# An antibody Fv against GTP cyclohydrolase I

One tyrosine stands out on this face of GTP cyclohydrolase I from Lactobacillaceae. It sits in a short helical stretch just past a strand, and both chains of the starting antibody Fv reach it.

Target: MFQAGYGRYATYGVIAVLPGEIIDSIWHIIDRNLQGVVPLQNMLNFNLGEKEGKLTITFTEADNAAIKITFDLPYSWNEEFPKEVLAYDDGRSQTILLPSEAS

Starting Fv: VH: EVQLVESGGGLVQPGGSLRLSCATSGFTSGFYFESWVRQPPGKALEWLGFIRVNKDGGTTEYSASVKGRFSISRDNSQSILYLQMNTLRAEDSATYYCARTEGIEGDMEYWGQGTSVTVSS VL: DIVMTQSPSSLAVSAGEKVTMSCKSSQSLSRESLDQNFLAWYQQKPGQSPKLLIYWGSIRASGVPDRFTGSGSGTDFTLTINGVQAEDLAVYYCKQIYGRHTFGGGTKLELK

Every structure here is computed, and every effect reflects how a structure prediction rates the interface, so nothing has been measured. Antibody residues carry H: or L: for the heavy or light chain and are numbered sequentially along each chain, without an antibody numbering scheme. Residues with no prefix belong to the target.

That tyrosine, Tyr12, is surrounded by H:Phe33, H:Phe50 and L:His101. Nearby, CDR-L1 lies between the Arg8–Ala10 strand and a helix bearing Asp24 and Trp27. Each mutant is compared with the parent, the leading design at that point.

## Tyr12 and the neighbouring strand

The first mutant combines H:phenylalanine 33 to valine with L:aspartate 35 to leucine, and the modelled interface deteriorates sharply. In the parent, H:Phe33 rests against Tyr12, while L:Asp35 hydrogen-bonds to the Arg8 backbone through both its main chain and its side chain. Valine has less reach than phenylalanine, and leucine has no polar tip. The mutant cannot be placed reliably on the target, and either swap could be responsible.

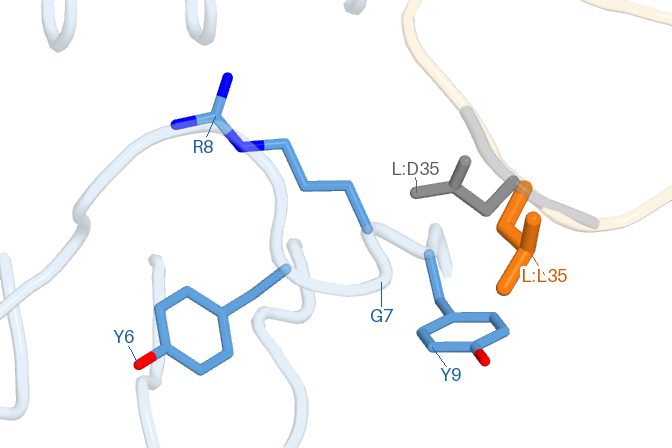
L:aspartate 35 to leucine beside Gly7, Arg8 and Tyr9, with the old side chain gray, the new one orange and the target blue. Only one of the repeated predictions is pictured each time, with dashes for its possible hydrogen bonds; the description keeps to bonds found in a majority of the models.

Pairing L:serine 33 to alanine with L:aspartate 35 to alanine gives a large predicted loss. L:Ser33 normally hydrogen-bonds to Asp24, so these swaps remove polar groups facing both the helix and the strand. Again no trustworthy pose emerges, perhaps because CDR-L1 relies on those groups for its alignment.

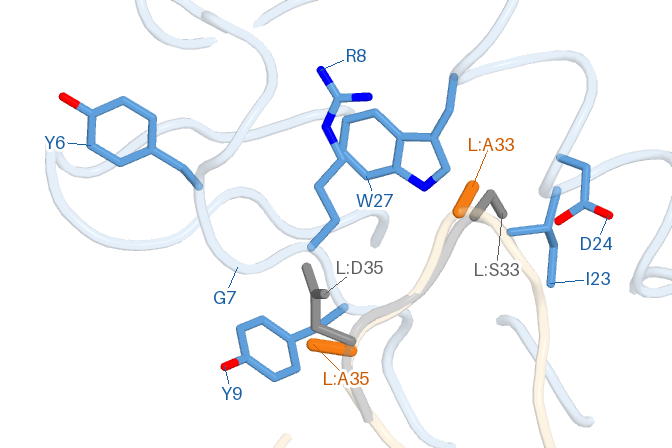
L:serine 33 to alanine and L:aspartate 35 to alanine, with Arg8, Tyr9, Asp24 and Trp27.

With H:arginine 52 to glutamine and H:glutamate 105 to threonine, the modelled interface improves. H:Arg52 only grazes Gly13 and Leu98, and the glutamine makes no lasting contact. H:Thr105 brushes Tyr12, where the glutamate had no steady partner.

The clearer changes lie elsewhere: H:Gly103 gains a main-chain hydrogen bond with Tyr12, and H:Phe31 settles against Gly13 and Leu98, although L:Tyr98 loosens from Ile15. CDR-H3 may be seating better, but neither swap can take the credit alone. Both pass into the new parent.

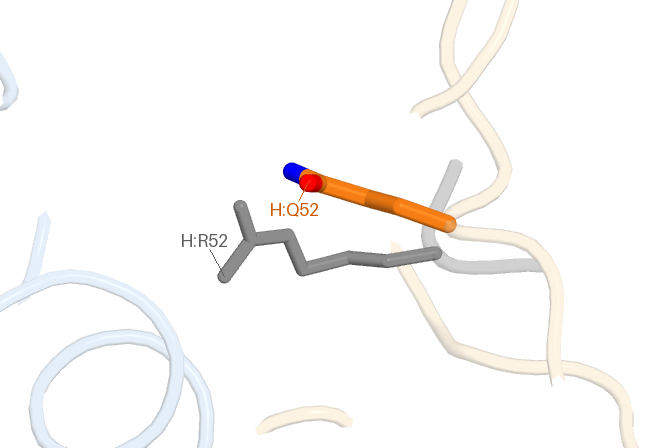
H:arginine 52 to glutamine, with the old binder laid onto the new pose and no target residue near enough to draw.

The single swap L:glutamine 36 to phenylalanine produces a large predicted loss. The glutamine lies against Tyr9 and hydrogen-bonds to the Ala10 backbone. A phenyl ring could offer packing but cannot make that bond, and the model finds no dependable pose. This position probably needs a polar partner for the strand, or lacks room for a ring.

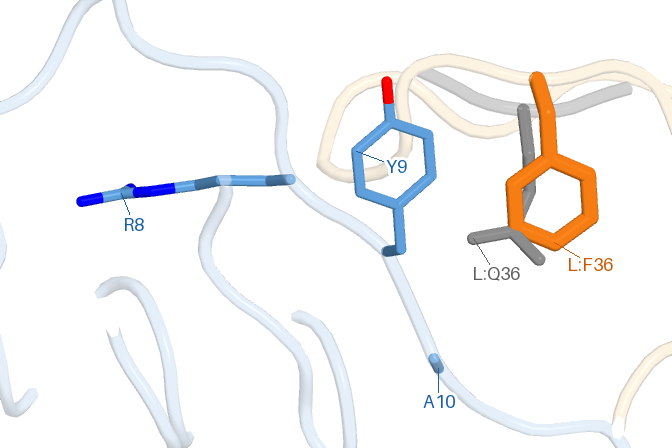
L:glutamine 36 to phenylalanine next to Arg8, Tyr9 and Ala10.

## CDR-H3 along Thr11 to Gly13

When H:isoleucine 104 to valine accompanies H:glycine 106 to threonine, the modelled interface deteriorates greatly. Valine keeps the isoleucine's contact with Thr11 and its backbone bond to Tyr12, and adds contact with Glu101. Position 106 skims Tyr12 before and after.

However, H:Gly103 loses its main-chain bonds to Tyr12 and Gly13. New packing by H:Phe31 on Ser100, H:Phe33 on Ala16 and H:Thr101 on Tyr12 apparently cannot compensate. Replacing a flexible glycine with a branched residue may distort the loop, though the valine could also contribute.

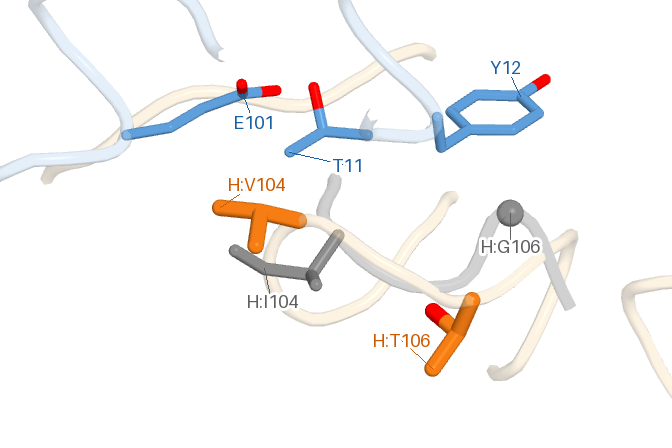
H:isoleucine 104 to valine and H:glycine 106 to threonine, with Thr11, Tyr12 and Glu101.

## The light chain from Arg8 to Trp27

A large predicted loss follows L:aspartate 35 to tyrosine together with L:histidine 101 to tyrosine. L:Tyr35 keeps the main-chain pairing with Arg8 and lies against Gly7 and Tyr9, but the aspartate's side-chain bond is gone. L:Tyr101 still touches Tyr12, without the hydrogen bond that histidine makes in the parent. At both sites, extra ring surface seems a poor exchange for a well-placed polar contact.

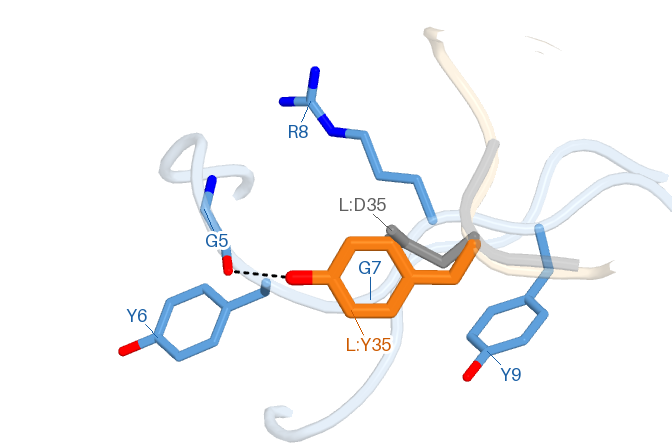
L:aspartate 35 to tyrosine beside Gly7, Arg8 and Tyr9.

The modelled interface also deteriorates steeply with L:serine 33 to tyrosine plus L:leucine 34 to phenylalanine. The tyrosine stays against Asp24 and Trp27 but lacks the serine's hydrogen bond to Asp24. L:Leu34 fills a largely hydrophobic pocket formed by Tyr9, Ala10, Ile23 and Trp27, and phenylalanine there loses touch with Tyr9. Two adjacent rings may be too bulky for this space.

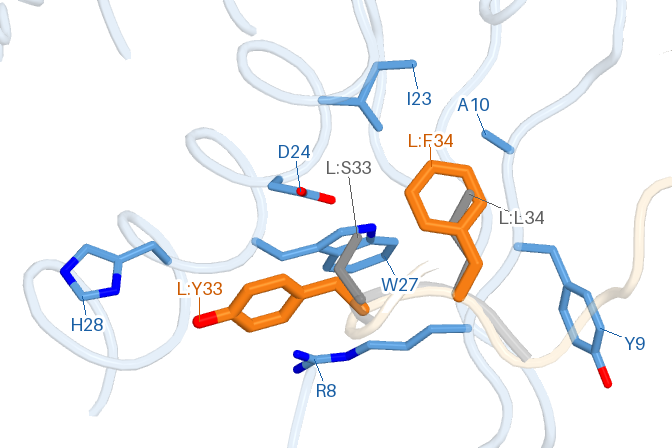
L:serine 33 to tyrosine and L:leucine 34 to phenylalanine among Tyr9, Ala10, Ile23, Asp24 and Trp27.

For L:leucine 34 to lysine with L:glutamine 36 to arginine, the result is a large predicted loss. Lysine brings a charge to the leucine's greasy pocket, and arginine puts a longer, charged group where glutamine bonds to Ala10, close to the target's own Arg8. Either could be costly, but the pose is too uncertain to reveal new contacts.

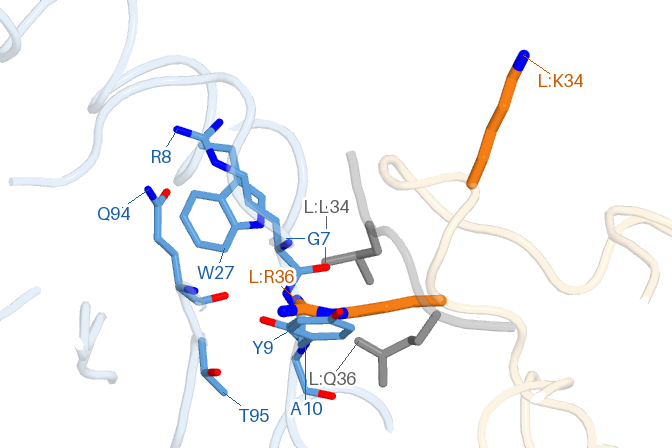
L:leucine 34 to lysine and L:glutamine 36 to arginine, laid onto the parent's pose near Arg8, Tyr9, Ala10 and Trp27.

Combining L:leucine 34 to isoleucine with L:aspartate 35 to tyrosine makes the modelled interface deteriorate severely. Isoleucine keeps Tyr9 and Trp27 and picks up Arg8, but leaves Ala10 and Ile23. It matches leucine in size yet branches closer to the backbone, so the pocket may be selective for shape. L:Tyr35 once more lacks the side-chain bond to Arg8.

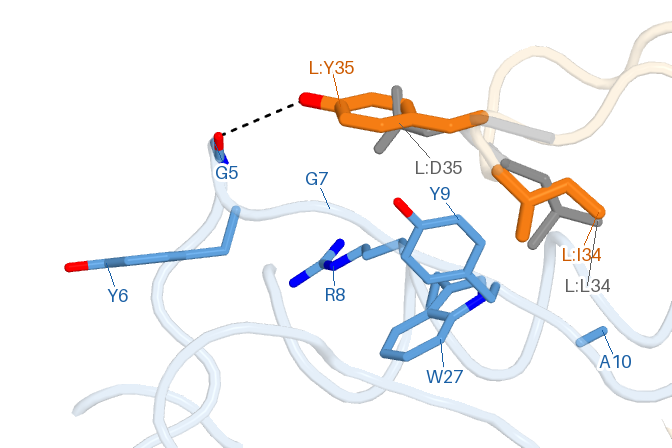
L:leucine 34 to isoleucine and L:aspartate 35 to tyrosine, with Gly7 to Ala10 and Trp27.

On its own, L:tryptophan 56 to alanine gives a predicted loss. This CDR-L2 tryptophan leans on Tyr9, whereas alanine has no steady contact with the target. H:Phe33 gains contact with Gly13, which apparently does not replace the aromatic packing. The cost is smaller than for the single swap at L:Gln36.

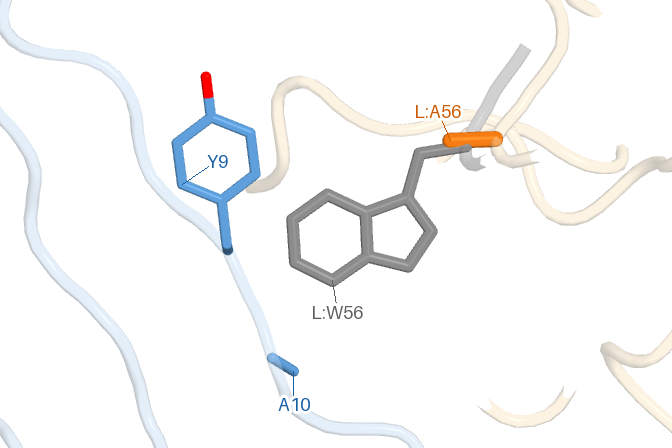
L:tryptophan 56 to alanine beside Tyr9 and Ala10.

With L:leucine 34 to isoleucine and L:aspartate 35 to glutamate, the modelled interface deteriorates. Isoleucine now touches only Arg8 and Tyr9. Glutamate keeps the charge and the main-chain pairing and meets Gly7 and Tyr9, but misses the side-chain bond to Arg8, perhaps because it is too long. The loss is milder than with L:Ile34 and L:Tyr35, so glutamate is the better tolerated of the two in this background.

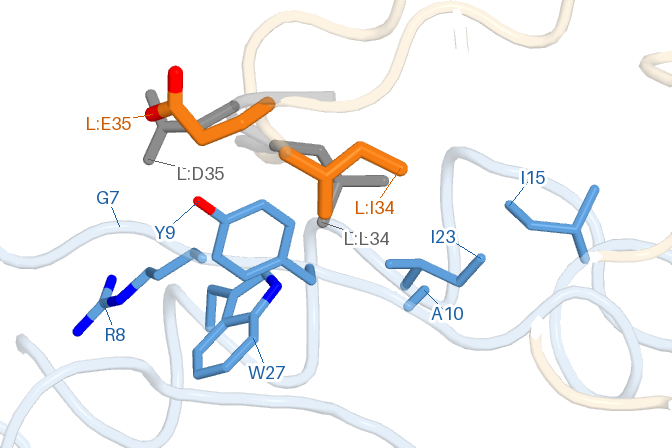
L:leucine 34 to isoleucine and L:aspartate 35 to glutamate, with Arg8, Tyr9, Ile23 and Trp27.

## The heavy chain between Tyr12 and Glu101

Changing H:glycine 103 to proline brings a predicted gain. Both residues make main-chain hydrogen bonds with Tyr12 and Gly13. Alongside the swap, H:Ile104 gains contact with Glu101, while H:Phe31 withdraws from Gly13 and Leu98. Proline restricts the backbone, so it plausibly holds CDR-H3 in a shape that already suits the target. This mutant becomes the parent.

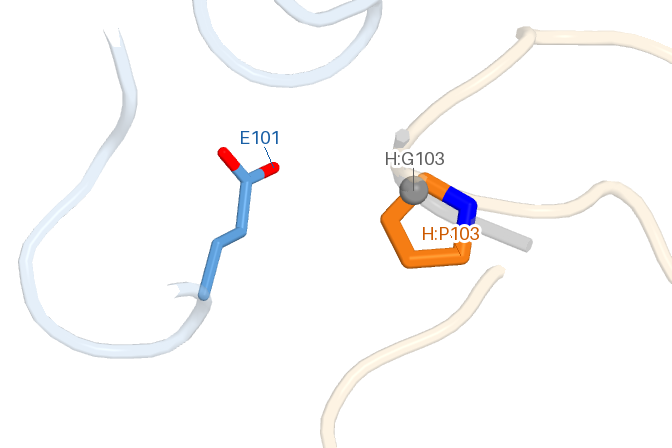
H:glycine 103 to proline, shown with Glu101.

Making H:phenylalanine 31 to isoleucine along with H:proline 103 to glycine leaves the modelled interface essentially unchanged. Isoleucine sits against Ser100, which the phenylalanine only brushes, and glycine retains the bonds to Tyr12 and Gly13. The added packing may offset giving up proline, though isoleucine is not tested alone. The parent keeps H:Phe31 and H:Pro103.

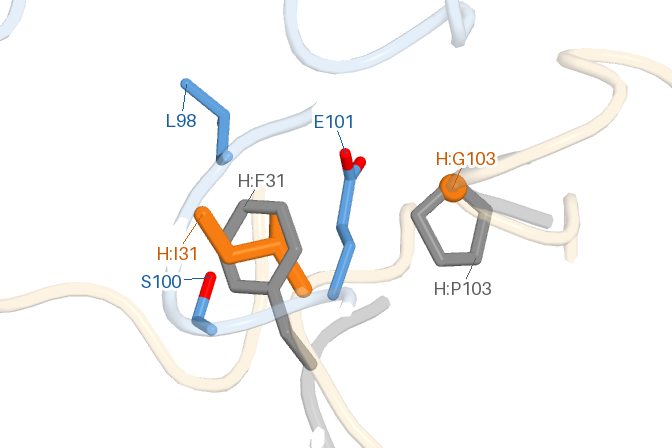
H:phenylalanine 31 to isoleucine and H:proline 103 to glycine, with Leu98, Ser100 and Glu101.

## The helical surface from Tyr12 to Asp24

The mutant carrying H:phenylalanine 50 to tryptophan and L:arginine 31 to serine shows a large predicted loss. Tryptophan hydrogen-bonds to Tyr12 in place of the phenylalanine's packing. L:Arg31 forms a salt bridge with Asp24, lies against Gly20 and bonds to its backbone, whereas serine manages only a hydrogen bond to Asp24. Losing the arginine's charge and reach is a plausible cause, but the larger ring may share the blame.

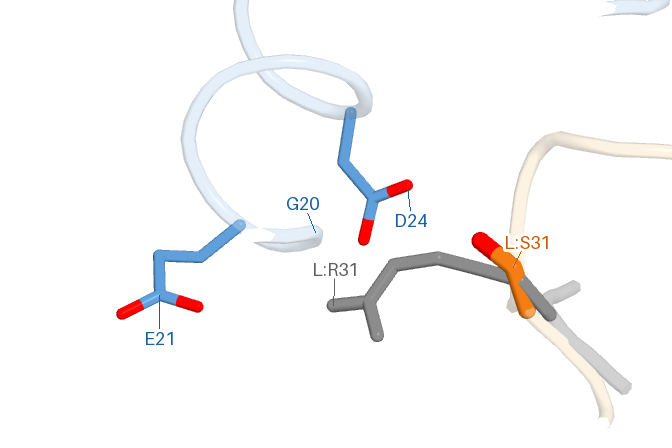
L:arginine 31 to serine near Gly20, Glu21 and Asp24.

After H:glutamine 52 to arginine and H:glutamate 102 to aspartate, the modelled interface improves. The restored arginine now hydrogen-bonds to the Ala16 backbone, which it does not do in the starting design. Position 102 only skims Tyr12 with either acid.

Elsewhere in CDR-H2, H:Lys55 meets Ser100 and H:Asp56 hydrogen-bonds to it, despite coming close to the like charge of Glu101. The two swaps cannot be separated, but arginine's new role suggests that its value depends on the surrounding loops. Both are carried forward.

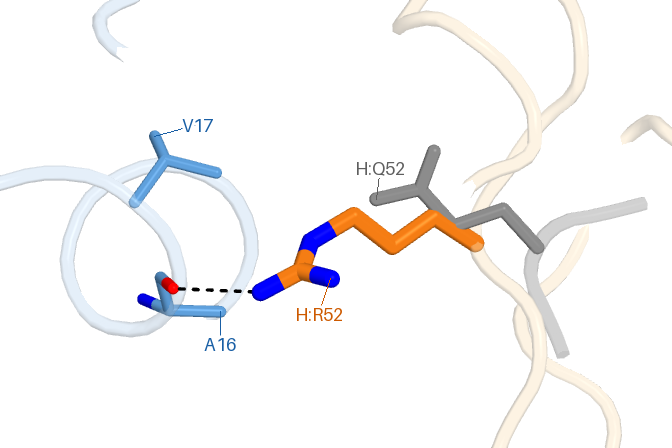
H:glutamine 52 to arginine beside Ala16 and Val17.

Joining H:glycine 106 to arginine with L:tyrosine 98 to phenylalanine causes a large predicted loss, with no reliable placement on the target. In the parent, the glycine just reaches Tyr12 and the tyrosine lightly touches Ile15 and Gly20, so direct contacts explain little. As with threonine earlier, a side chain at H:106 may disturb CDR-H3, although the missing hydroxyl at L:98 could also matter.

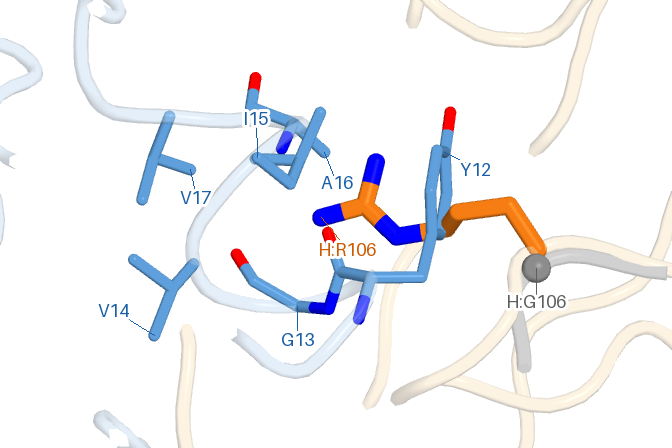
H:glycine 106 to arginine, laid onto the parent's pose near Tyr12, Gly13, Ile15 and Ala16.

## The whole interface

The best design overall differs from the start at H:Asp102, H:Pro103 and H:Thr105, all in CDR-H3. H:Arg52 is back in place and the light chain is unchanged. Its modelled interface is confident and greatly improved over the starting one.

Final Fv: VH: EVQLVESGGGLVQPGGSLRLSCATSGFTSGFYFESWVRQPPGKALEWLGFIRVNKDGGTTEYSASVKGRFSISRDNSQSILYLQMNTLRAEDSATYYCARTDPITGDMEYWGQGTSVTVSS VL: DIVMTQSPSSLAVSAGEKVTMSCKSSQSLSRESLDQNFLAWYQQKPGQSPKLLIYWGSIRASGVPDRFTGSGSGTDFTLTINGVQAEDLAVYYCKQIYGRHTFGGGTKLELK

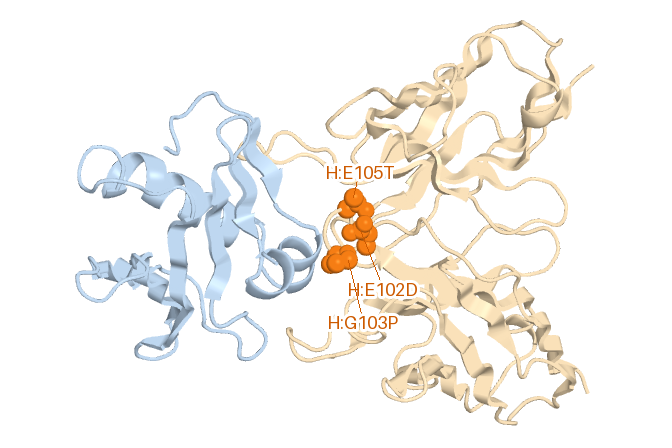
The final complex, with the target pale blue, the binder pale orange and side chains that differ from the start as orange spheres.

The predictions favor a binder that encloses Tyr12 with rings at H:Phe33 and H:Phe50 and a hydrogen bond from L:His101. CDR-H3 should pair its backbone with Tyr12 and Gly13, helped by proline at H:103, with H:Ile104 against Thr11. In the final loop arrangement, H:Arg52 supplies a long donor to the Ala16 backbone.

On the light chain, they favor polar side chains of the right length for the strand, L:Asp35 and L:Gln36, and an aromatic partner for Tyr9, L:Trp56. The pocket by Ile23 and Trp27 suits leucine at L:34, while Asp24 suits a positive charge at L:31 and a small hydroxyl at L:33.

The changes to avoid are bulk or charge in the leucine pocket, side chains at H:106, and exchanging CDR-L1 hydrogen bonds for more surface. Most of these preferences come from paired swaps, so the evidence for individual positions is firmest at L:36, L:56 and H:103.